# Sequence changes in an antibody Fv against centromere protein M

The target was centromere protein M from Strongyloidea; the sequence used may be one domain of it. Every structure and binding outcome here is a computed prediction, not a laboratory result.

Target sequence: MQQKSPIVLIVAGEESELIVRALSEVFCAAFHISSSVLVIDLTSESVREKLHEGLDRAVHSTVPLAILNGVDHLGWDSPLILHAFADDSSLTTSRALLLLTMKKNFHVSKEQCEKSVMEYLSAKWINGGGSADNVFPILSRIMQFLICL

The binder was an antibody Fv, a heavy-chain and a light-chain variable domain, with residues numbered sequentially along each chain.

Starting design: VH: EVQLQESGPSLVKPSQTLSLTCSVTGDLVSRRAWSWIRKFPGNKLEYMGYIEYDGDAEYHPSLKSRISITRDTSKNQHYLQLSSVTTEDTATYYCANLDKNYWGEGTLVTVSA VL: DIVLTQSPATLSVTPGDSVSLSCRASQSIEGDLHWYQQKSHESPRLLIKYALVLFSGIPSRFSGSGSGTDFTLSINSVETEDFGMYFCQQDLGDDNTFGGGTKLEIK

Modelled complex:
């Protein structure tokens, strides 16, 4: 059985967590999933420990969907964890869907938004201790799909 | 090349309404948010407010009761109105988009009896 | 309102000196701090976005650092065209404010 990279969707905007919750409910209804969806608050303390534990539990779950809120608050090496899940995870038998949120508003029309999101996230993660050589490849892997509210 | 140009009166009497126009060329008013900033004598800057790409405006709380920012997408312009001005409103007024570093040349407005 | 306090108010230097300008926020603004330069009779010019990122076309002698409440703009080897006013600005959420400015002047 071949392991596939997760599908990553980023939703940006003040209402992003509400929209992502609604999307997860539609997904679960469409696929007849009744169990609760894993939700991780990336703005909390000890995010690294919680993220590792939470994603490991998702691997053992029957629901291949996780919500990660506040992606712009990840610490230096927490984006490397997301890169591993976006790139190559040998721990799951199905393609997972990761719904990532951030509450930042970019004040541009939706077709202009990708560049603004890239600039903002790279600045936040470099300021958190990352190097450009590490941060930009991670962003290119996780910014597959983007919705700016 | 994007250019912003402020226009309007350079002298306004106290209690009147200050009205300024920002003309945008090289970009669309509907594409991004547009801000008004003013610089007081003494080199202090104040962010006054902005109009969103969709036409909604937000204002600094200290000005909220007397400021209005509007736009006309067909003319590719946006506008500042500041009512009930006093001599403390004497400043150089700029229209801008801060994220793209678009700034007008600024226009000095003096409020004097 | 988030207050940005810039120090010093005036910094007198000789071309070639290296300098640091401070901006302190009254509460955490994370990394949502931007630096502007304004020379006499000119409009403000963006130097640094998000505390760290050099804006396109800005010389590499400018750099930024800091997060949370304490931020620094550094100029390595000041040139004669660098004299003027420097402002920090924050836009966390929709709450936009400017600092009071630092004047960089020739000694």
């Amino acid at each position: 059985m071949q392991q596939k990279s997760p599908i990553v969707l980023i939703v940006a905007g003040e209402e992003s967590e509400l929209i992502v919750r609604a999307l997860s409910e539609v997904f679960c209804a469409a696929f007849h999933i009744s169990s609760s969806v894993l939700v991780i608050d990336l703005t909390s303390e000890s995010v690294r420990e919680k993220l590792h534990e939470g994603l490991d539990r998702a691997v053992h779950s029957t629901v291949p969907l996780a919500i990660l809120n506040g992606v712009d608050h990840l610490g230096w090496d927490s984006p490397l964890i997301l890169h591993a899940f976006a790139d190559d995870s040998s721990l799951t038998t199905s393609r997972a869907l990761l719904l990532l949120t951030m509450k930042k508003n970019f004040h541009v029309s939706k077709e202009q938004c990708e560049k603004s999101v890239m600039e903002y996230l790279s600045a936040k993660w470099i300021n958190g201790g990352g190097s450009a050589d590490n941060v930009f490849p991670i962003l290119s892997r996780i910014m597959q799909f983007l919705i700016c509210l | 090349e994007v250019q912003l140009q402020e226009s309007g009166p350079s002298l306004v009497k106290p209690s009147q309404t200050l009205s300024l126009t920002c003309s945008v060329t090289g970009d669309l008013v509907s594409r991004r948010a547009w801000s008004w900033i003013r610089k007081f004598p003494g080199n202090k800057l104040e962010y006054m407010g902005y109009i969103e790409y969709d036409g909604d405006a937000e204002y600094h709380p200290s000005l909220k009761s007397r400021i209005s920012i509007t736009r006309d997408t067909s003319k590719n312009q946006h506008y500042l109105q500041l009512s009930s001005v006093t001599t403390e409103d004497t400043a150089t007024y700029y229209c801008a988009n801060l994220d793209k570093n678009y700034w007008g040349e600024g226009t000095l407005v003096t409020v004097s009896a | 309102d988030i207050v940005l306090t810039q120090s010093p108010a005036t910094l007198s230097v000789t071309p070639g000196d290296s300098v640091s300008l401070s901006c302190r926020a009254s509460q955490s603004i994370e990394g949502d701090l931007h630096w502007y330069q304004q020379k006499s009779h000119e409009s403000p010019r963006l130097l640094i976005k998000y505390a760290l990122v050099l804006f396109s076309g800005i010389p590499s002698r400018f750099s930024g650092s800091g997060s949370g409440t304490d931020f620094t703009l550094s100029i390595n080897s000041v040139e004669t065209e660098d004299f003027g006013m420097y402002f920090c600005q924050q836009d966390l959420g929709d709450d936009n404010t400017f600092g009071g400015g630092t004047k960089l002047e020739i000694k």

In the starting model, the heavy chain covered the target loop around H107, V108 and S109. Heavy-chain Y50, E52 and Y53 lay against H107, E52 also hydrogen-bonded to it, and the backbones of R31 and A33 paired with S109 and H107. The light chain covered a target helix: K49 formed a salt bridge with E119, Y50 rested on E119, Y120 and A123, and L52 and V53 touched N127 and A123. Light-chain acids faced target lysines, E30 near K124 and D32 and D91 near K104. This design was the first baseline.

## 1. Heavy-chain S30G and light-chain D94Y

Heavy-chain S30, in CDR-H1, grazed target S109. Light-chain D94, in CDR-L3, lightly touched N105 and H107. Engineered into the baseline, the paired mutations were predicted to loosen binding to the target by a plain margin, so the baseline stayed. Neither new residue was placed reliably in the model. Replacing D94 removed a negative charge beside H107, which may have contributed, but the pair cannot be separated.

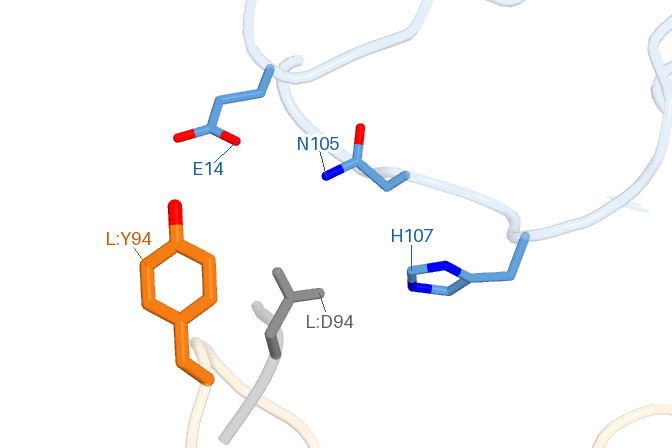
Light-chain D94Y laid onto the earlier design's pose, with the old side chain in gray, the new one in orange and target residues E14, N105 and H107 in blue. Dashes in these pictures mark polar contacts in a single prediction; only those that persist from model to model count as bonds in the text.

## 2. Heavy-chain R32Y and light-chain G31I

Heavy-chain R32, in CDR-H1, made slight contact with target H107, V108 and Q112. Light-chain G31, in CDR-L1, had no side chain and only brushed K124. The double mutant was predicted to be favorable for binding, by a large margin, and became the new baseline. Y32 now rested on Q112, while I31 covered A123, K124 and N127. The likely reason is added nonpolar and aromatic surface where there had been little contact, though the two contributions were not isolated.

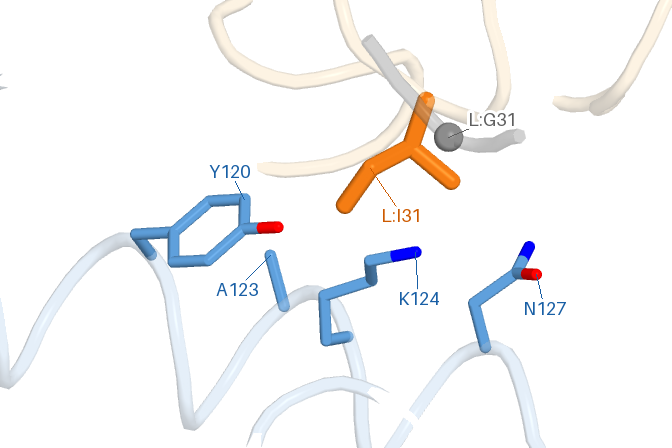
Light-chain G31I with target residues Y120, A123, K124 and N127.

## 3. Heavy-chain R31K, light-chain K49T and light-chain Y50K

Heavy-chain R31 bonded to target S109 through its backbone and lay against Q112. Light-chain K49, a framework residue, held a salt bridge with E119, and Y50, in CDR-L2, covered E119, Y120 and A123. For this triple mutant, predicted binding to the target was far lower, and the baseline was kept. None of the three new residues had a dependable modelled position. Threonine carries no charge to pair with E119, which probably hurt, but the loss belongs to the set as a whole.

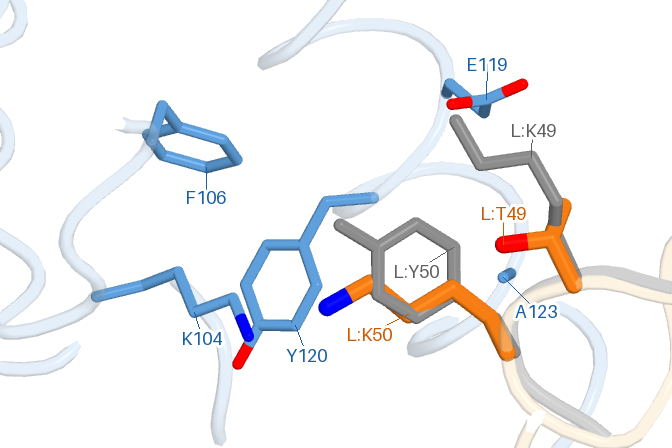
Light-chain Y50K and K49T laid onto the earlier design's pose, with target residues K104, F106, E119, Y120 and A123.

## 4. Heavy-chain E52W

Heavy-chain E52, in CDR-H2, hydrogen-bonded to target H107 and lay against it. E52W on the target: a probable impairment, plain in size, and the baseline was unchanged. W52 gained broad contact with F106, H107 and L149, and heavy-chain R31 formed a salt bridge with E111. In exchange, R31 left Q112 and Y53 left H107. Because this mutation was tested alone, the predicted loss can be assigned to it. Tryptophan cannot supply the acid's negative charge beside H107, which probably outweighed the extra surface.

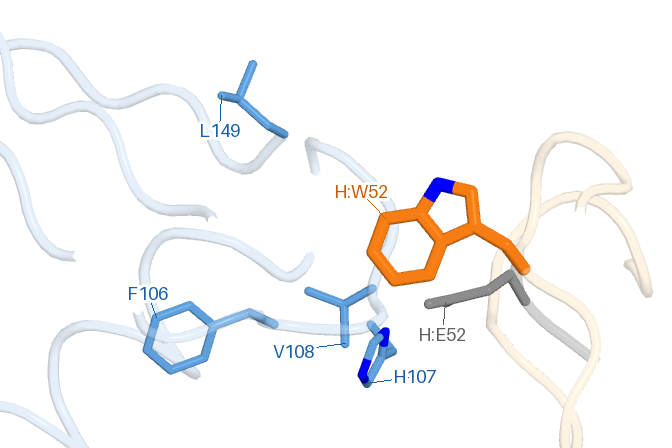
Heavy-chain E52W with target residues F106, H107, V108 and L149.

## 5. Heavy-chain Y50A and light-chain Y50K

These two tyrosines share a number but sit on different chains. Heavy-chain Y50, in CDR-H2, lay against target H107; light-chain Y50 covered E119, Y120 and A123. The double mutation was predicted to render the binder much less potent at binding the target, and the baseline stayed. Neither replacement was modelled with confidence. Both changes removed an aromatic ring from the interface, a likely cause, although the share of each is unknown.

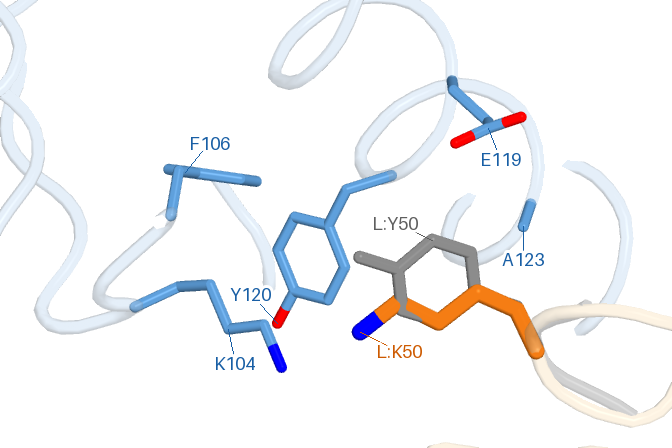
Light-chain Y50K laid onto the earlier design's pose, with target residues K104, F106, E119, Y120 and A123.

## 6. Heavy-chain S30R, light-chain I31Y and light-chain Y50L

Heavy-chain S30 still only grazed target S109. Light-chain I31 covered A123, K124 and N127, next to Y50 on E119, Y120 and A123. Engineered into the baseline, the three mutations were predicted to loosen binding to the target severely, and they were not carried forward. No replacement had a trustworthy placement. Leucine is greasy but lacks tyrosine's ring and hydroxyl, which may have mattered at position 50; the combination leaves this unproven.

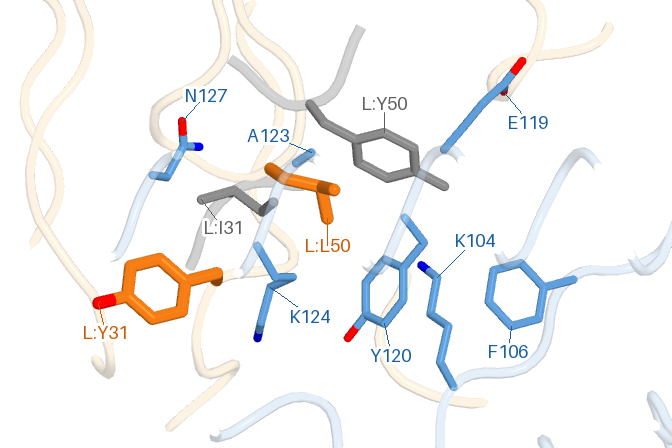
Light-chain Y50L and I31Y with target residues K104, F106, E119, Y120, A123, K124 and N127.

## 7. Heavy-chain R31L and heavy-chain Y53I

Heavy-chain R31 contributed backbone hydrogen bonds to target S109 and contact with Q112. Heavy-chain Y53, in CDR-H2, rested on H107, V108 and S109. The double mutant was predicted to be neutral for binding, and the baseline was retained. L31 kept a backbone pairing with S109, and I53 kept V108 and S109 but lost H107. Elsewhere, heavy-chain K100 reached V108 and light-chain Y50 and L52 reached K104 and A123, while heavy-chain Y32 lost Q112. Retained nonpolar contact at position 53 probably helped hold binding level.

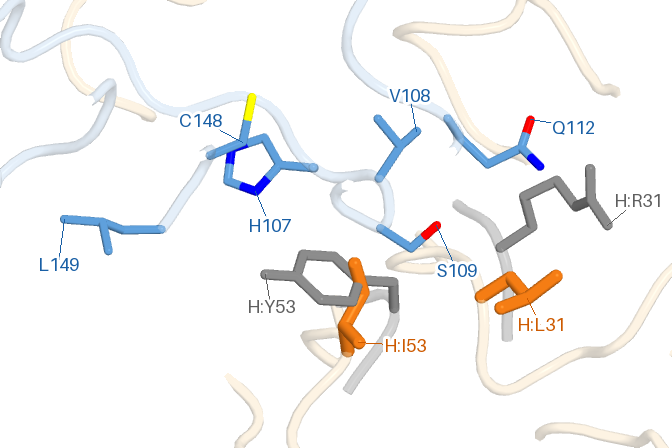
Heavy-chain Y53I and R31L with target residues H107, V108, S109, Q112, C148 and L149.

## 8. Heavy-chain Y53H

In the baseline, heavy-chain Y53 again covered target H107, V108 and S109. For Y53H, predicted binding to the target was steady, and the baseline did not change. The H53 side chain hydrogen-bonded to the backbone of V108 and stayed against that residue, but contact with H107 and S109 was lost. Light-chain E30 gained contact with K124, and heavy-chain R31 lost Q112. The new polar bond may have offset the smaller contact area.

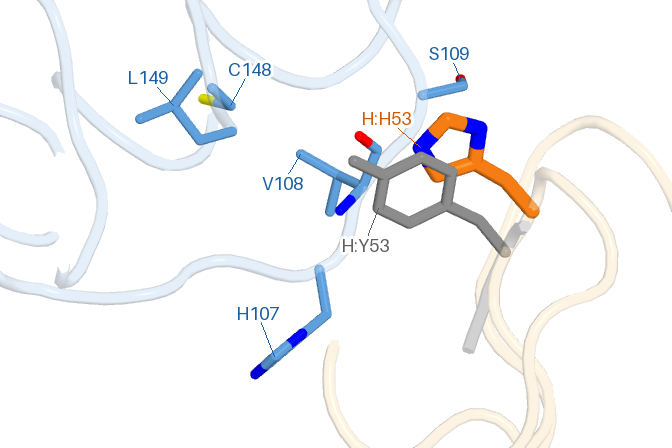
Heavy-chain Y53H with target residues H107, V108, S109, C148 and L149.

## 9. Heavy-chain S30T, heavy-chain E52D and light-chain D32K

Heavy-chain S30 was peripheral, near target S109, whereas E52 bonded to H107. Light-chain D32, in CDR-L1, formed a salt bridge with K104. The triple mutant on the target: a probable impairment, and a large one, so the baseline stood. The model gave no reliable contacts for the new residues. D32K would set a positive charge facing K104, a likely source of repulsion, but the other two mutations may have shared in the loss.

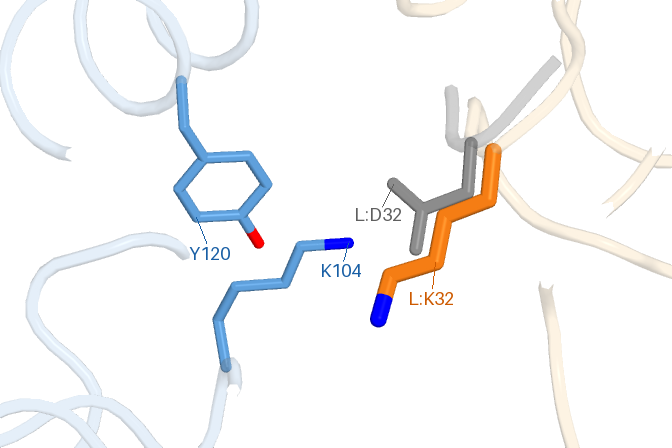
Light-chain D32K laid onto the earlier design's pose, with target residues K104 and Y120.

## 10. Light-chain V53L

Light-chain V53, in CDR-L2, made only marginal contact with target A123. V53L was predicted to render the binder plainly more potent at binding the target, and it became part of the new baseline. L53 lay against both E119 and A123, and neighboring light-chain L52 gained contact with I126. As the only mutation, it can take the credit. Leucine's longer nonpolar side chain probably filled more of the space beside the helix.

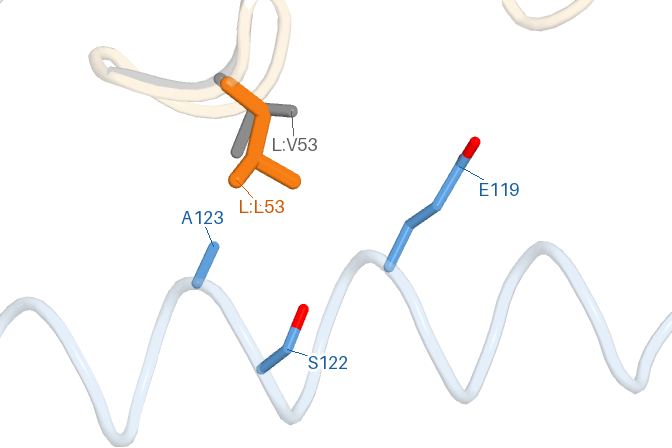
Light-chain V53L with target residues E119, S122 and A123.

## 11. Light-chain E30D

Light-chain E30, in CDR-L1, formed a salt bridge with target K124. Engineered into the baseline, E30D was predicted to preserve binding to the target, and the baseline was left as it was. D30 formed the same salt bridge. Both residues are acids, so the charge pairing probably survived the shorter side chain.

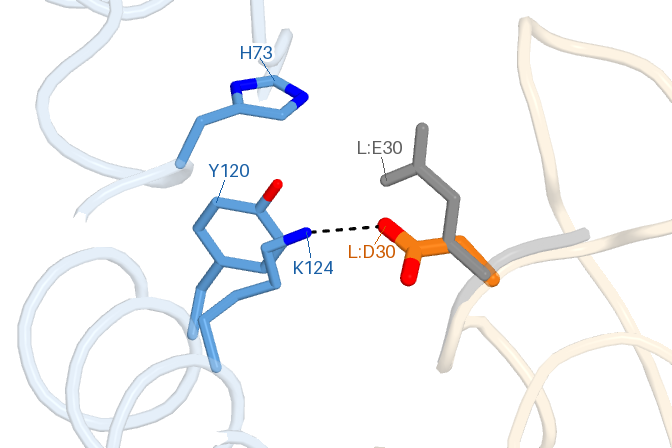
Light-chain E30D with target residues H73, Y120 and K124.

## 12. Light-chain K49N and light-chain D94Q

Light-chain K49 held its salt bridge with target E119, and D94 hydrogen-bonded to H107. The double mutant was predicted to be unfavorable for binding, by a plain margin, and was set aside. N49 kept a hydrogen bond to E119, but Q94 had no lasting contact with the target. Heavy-chain Y32 also lost V108. Neutral asparagine cannot form the salt bridge that lysine did, a probable weakness, though D94Q may have contributed.

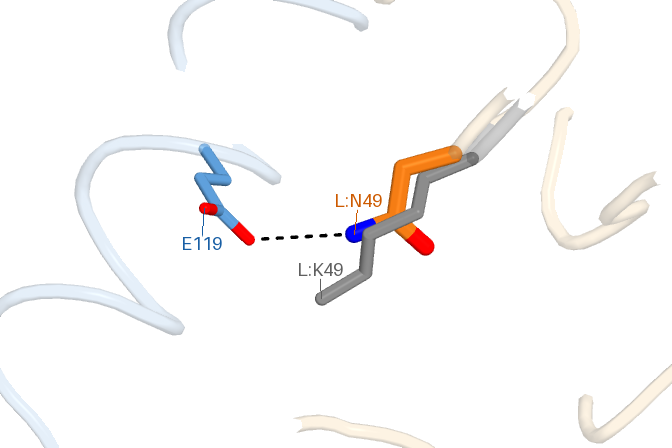
Light-chain K49N with target residue E119.

## 13. Heavy-chain E52L, heavy-chain D99G and light-chain K49Q

Heavy-chain E52 bonded to target H107. Heavy-chain D99, in CDR-H3, hydrogen-bonded to S116 but sat near the like-charged E119. Light-chain K49 paired with E119. For this triple mutant, predicted binding to the target was far lower, and the baseline remained. None of the new residues was placed dependably. All three mutations removed a charged side chain, probably costing polar contacts, but their effects cannot be told apart.

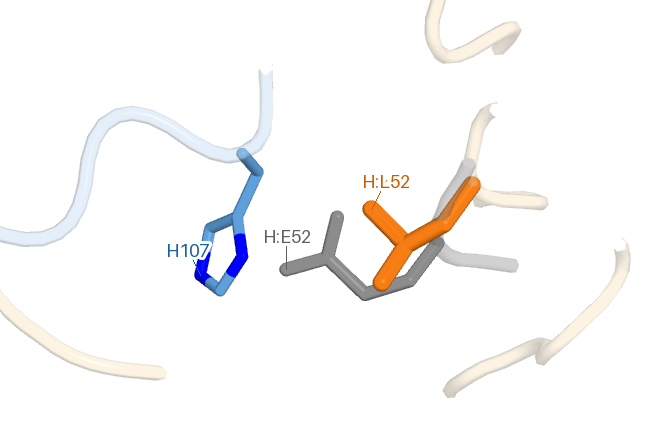
Heavy-chain E52L with target residue H107.

## 14. Heavy-chain D99S and light-chain I31Q

Heavy-chain D99 bonded to target S116 close to E119, and light-chain I31 covered A123, K124 and N127. The double mutant on the target: a probable impairment, large in size, and the baseline was kept. S99 made no lasting contact. Q31 hydrogen-bonded to N127 and to the backbone of A123 while still touching K124 and N127, and light-chain D91 gained a salt bridge with K104. Exchanging nonpolar isoleucine for polar glutamine may have been costly, but the contacts do not explain so large a drop.

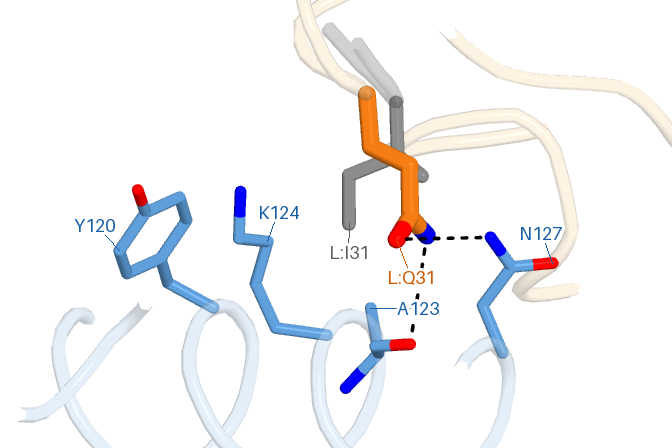
Light-chain I31Q with target residues Y120, A123, K124 and N127.

## 15. Heavy-chain R31K, heavy-chain Y53L and heavy-chain D99N

Heavy-chain R31 paired with target S109 through its backbone. Y53 covered H107, V108 and S109, and its side chain bonded to the backbone of L149. D99 bonded to S116 near E119. The triple mutation was predicted to render the binder plainly more potent at binding the target, and it was adopted as the baseline. K31 only skimmed S109 and Q112, L53 kept V108 and S109, and N99 lightly touched V108, Q112 and S116. Light-chain Y50 and D91 gained K104, while heavy-chain A33 lost H107 and Y32 lost V108. Asparagine removed the negative charge near E119 yet stayed polar, a possible benefit, but the contacts only partly account for the gain.

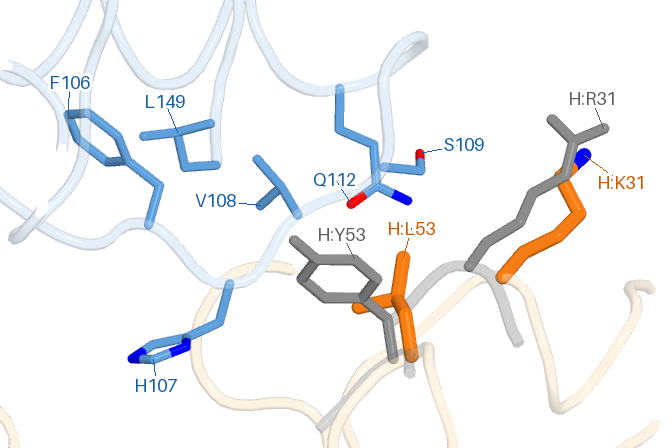
Heavy-chain Y53L and R31K with target residues F106, H107, V108, S109, Q112 and L149.

## Final design

The best design was the mutant from section 15. It differed from the start by heavy-chain R31K, R32Y, Y53L and D99N and light-chain G31I and V53L, and its predicted binding was far better than the start's.

Final design: VH: EVQLQESGPSLVKPSQTLSLTCSVTGDLVSKYAWSWIRKFPGNKLEYMGYIELDGDAEYHPSLKSRISITRDTSKNQHYLQLSSVTTEDTATYYCANLNKNYWGEGTLVTVSA VL: DIVLTQSPATLSVTPGDSVSLSCRASQSIEIDLHWYQQKSHESPRLLIKYALLLFSGIPSRFSGSGSGTDFTLSINSVETEDFGMYFCQQDLGDDNTFGGGTKLEIK

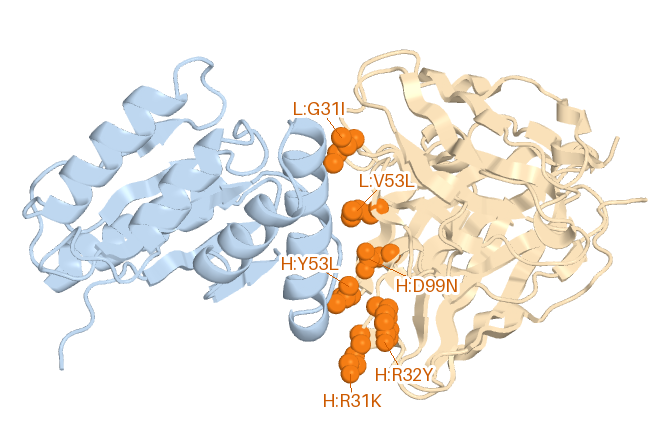
The whole final complex, with the target in pale blue, the binder in pale orange and the side chains that differ from the start as orange spheres.

## What this target favors in a binder

The predictions favored a light chain that set nonpolar and aromatic side chains against the target helix around E119, A123 and N127. Leucine at light-chain position 53 had the clearest support, because it was tested alone. Isoleucine at position 31 arrived in a strongly favorable pair, and tyrosine and glutamine there both appeared in losing combinations. Tyrosine at position 50 was best kept: lysine and leucine failed there, though always alongside other mutations.

Charge matching was the second theme. Light-chain K49 suited target E119, and its threonine, asparagine and glutamine replacements all fell in losing sets. An acid at light-chain position 30 suited K124, with aspartate as good as glutamate. D32 faced K104, where lysine looked ill-advised, though it was never tested alone. D94 was also best retained, with the same doubt.

On the heavy chain, E52 beside target H107 was the position to protect: tryptophan alone was unfavorable, and aspartate and leucine appeared only in losing sets. Y50 also seemed worth keeping, on the evidence of one combined trial. Position 53 was forgiving, accepting histidine alone and isoleucine or leucine in combination. Position 31 tolerated leucine in one pair, while lysine there appeared in both a losing and a winning set. At position 99, asparagine came with a gain and glycine and serine with losses, all in combinations, so a polar side chain without a negative charge is a reasonable but unproven choice. Mutations at position 30 never appeared in a favorable set, but their own effect remains unknown.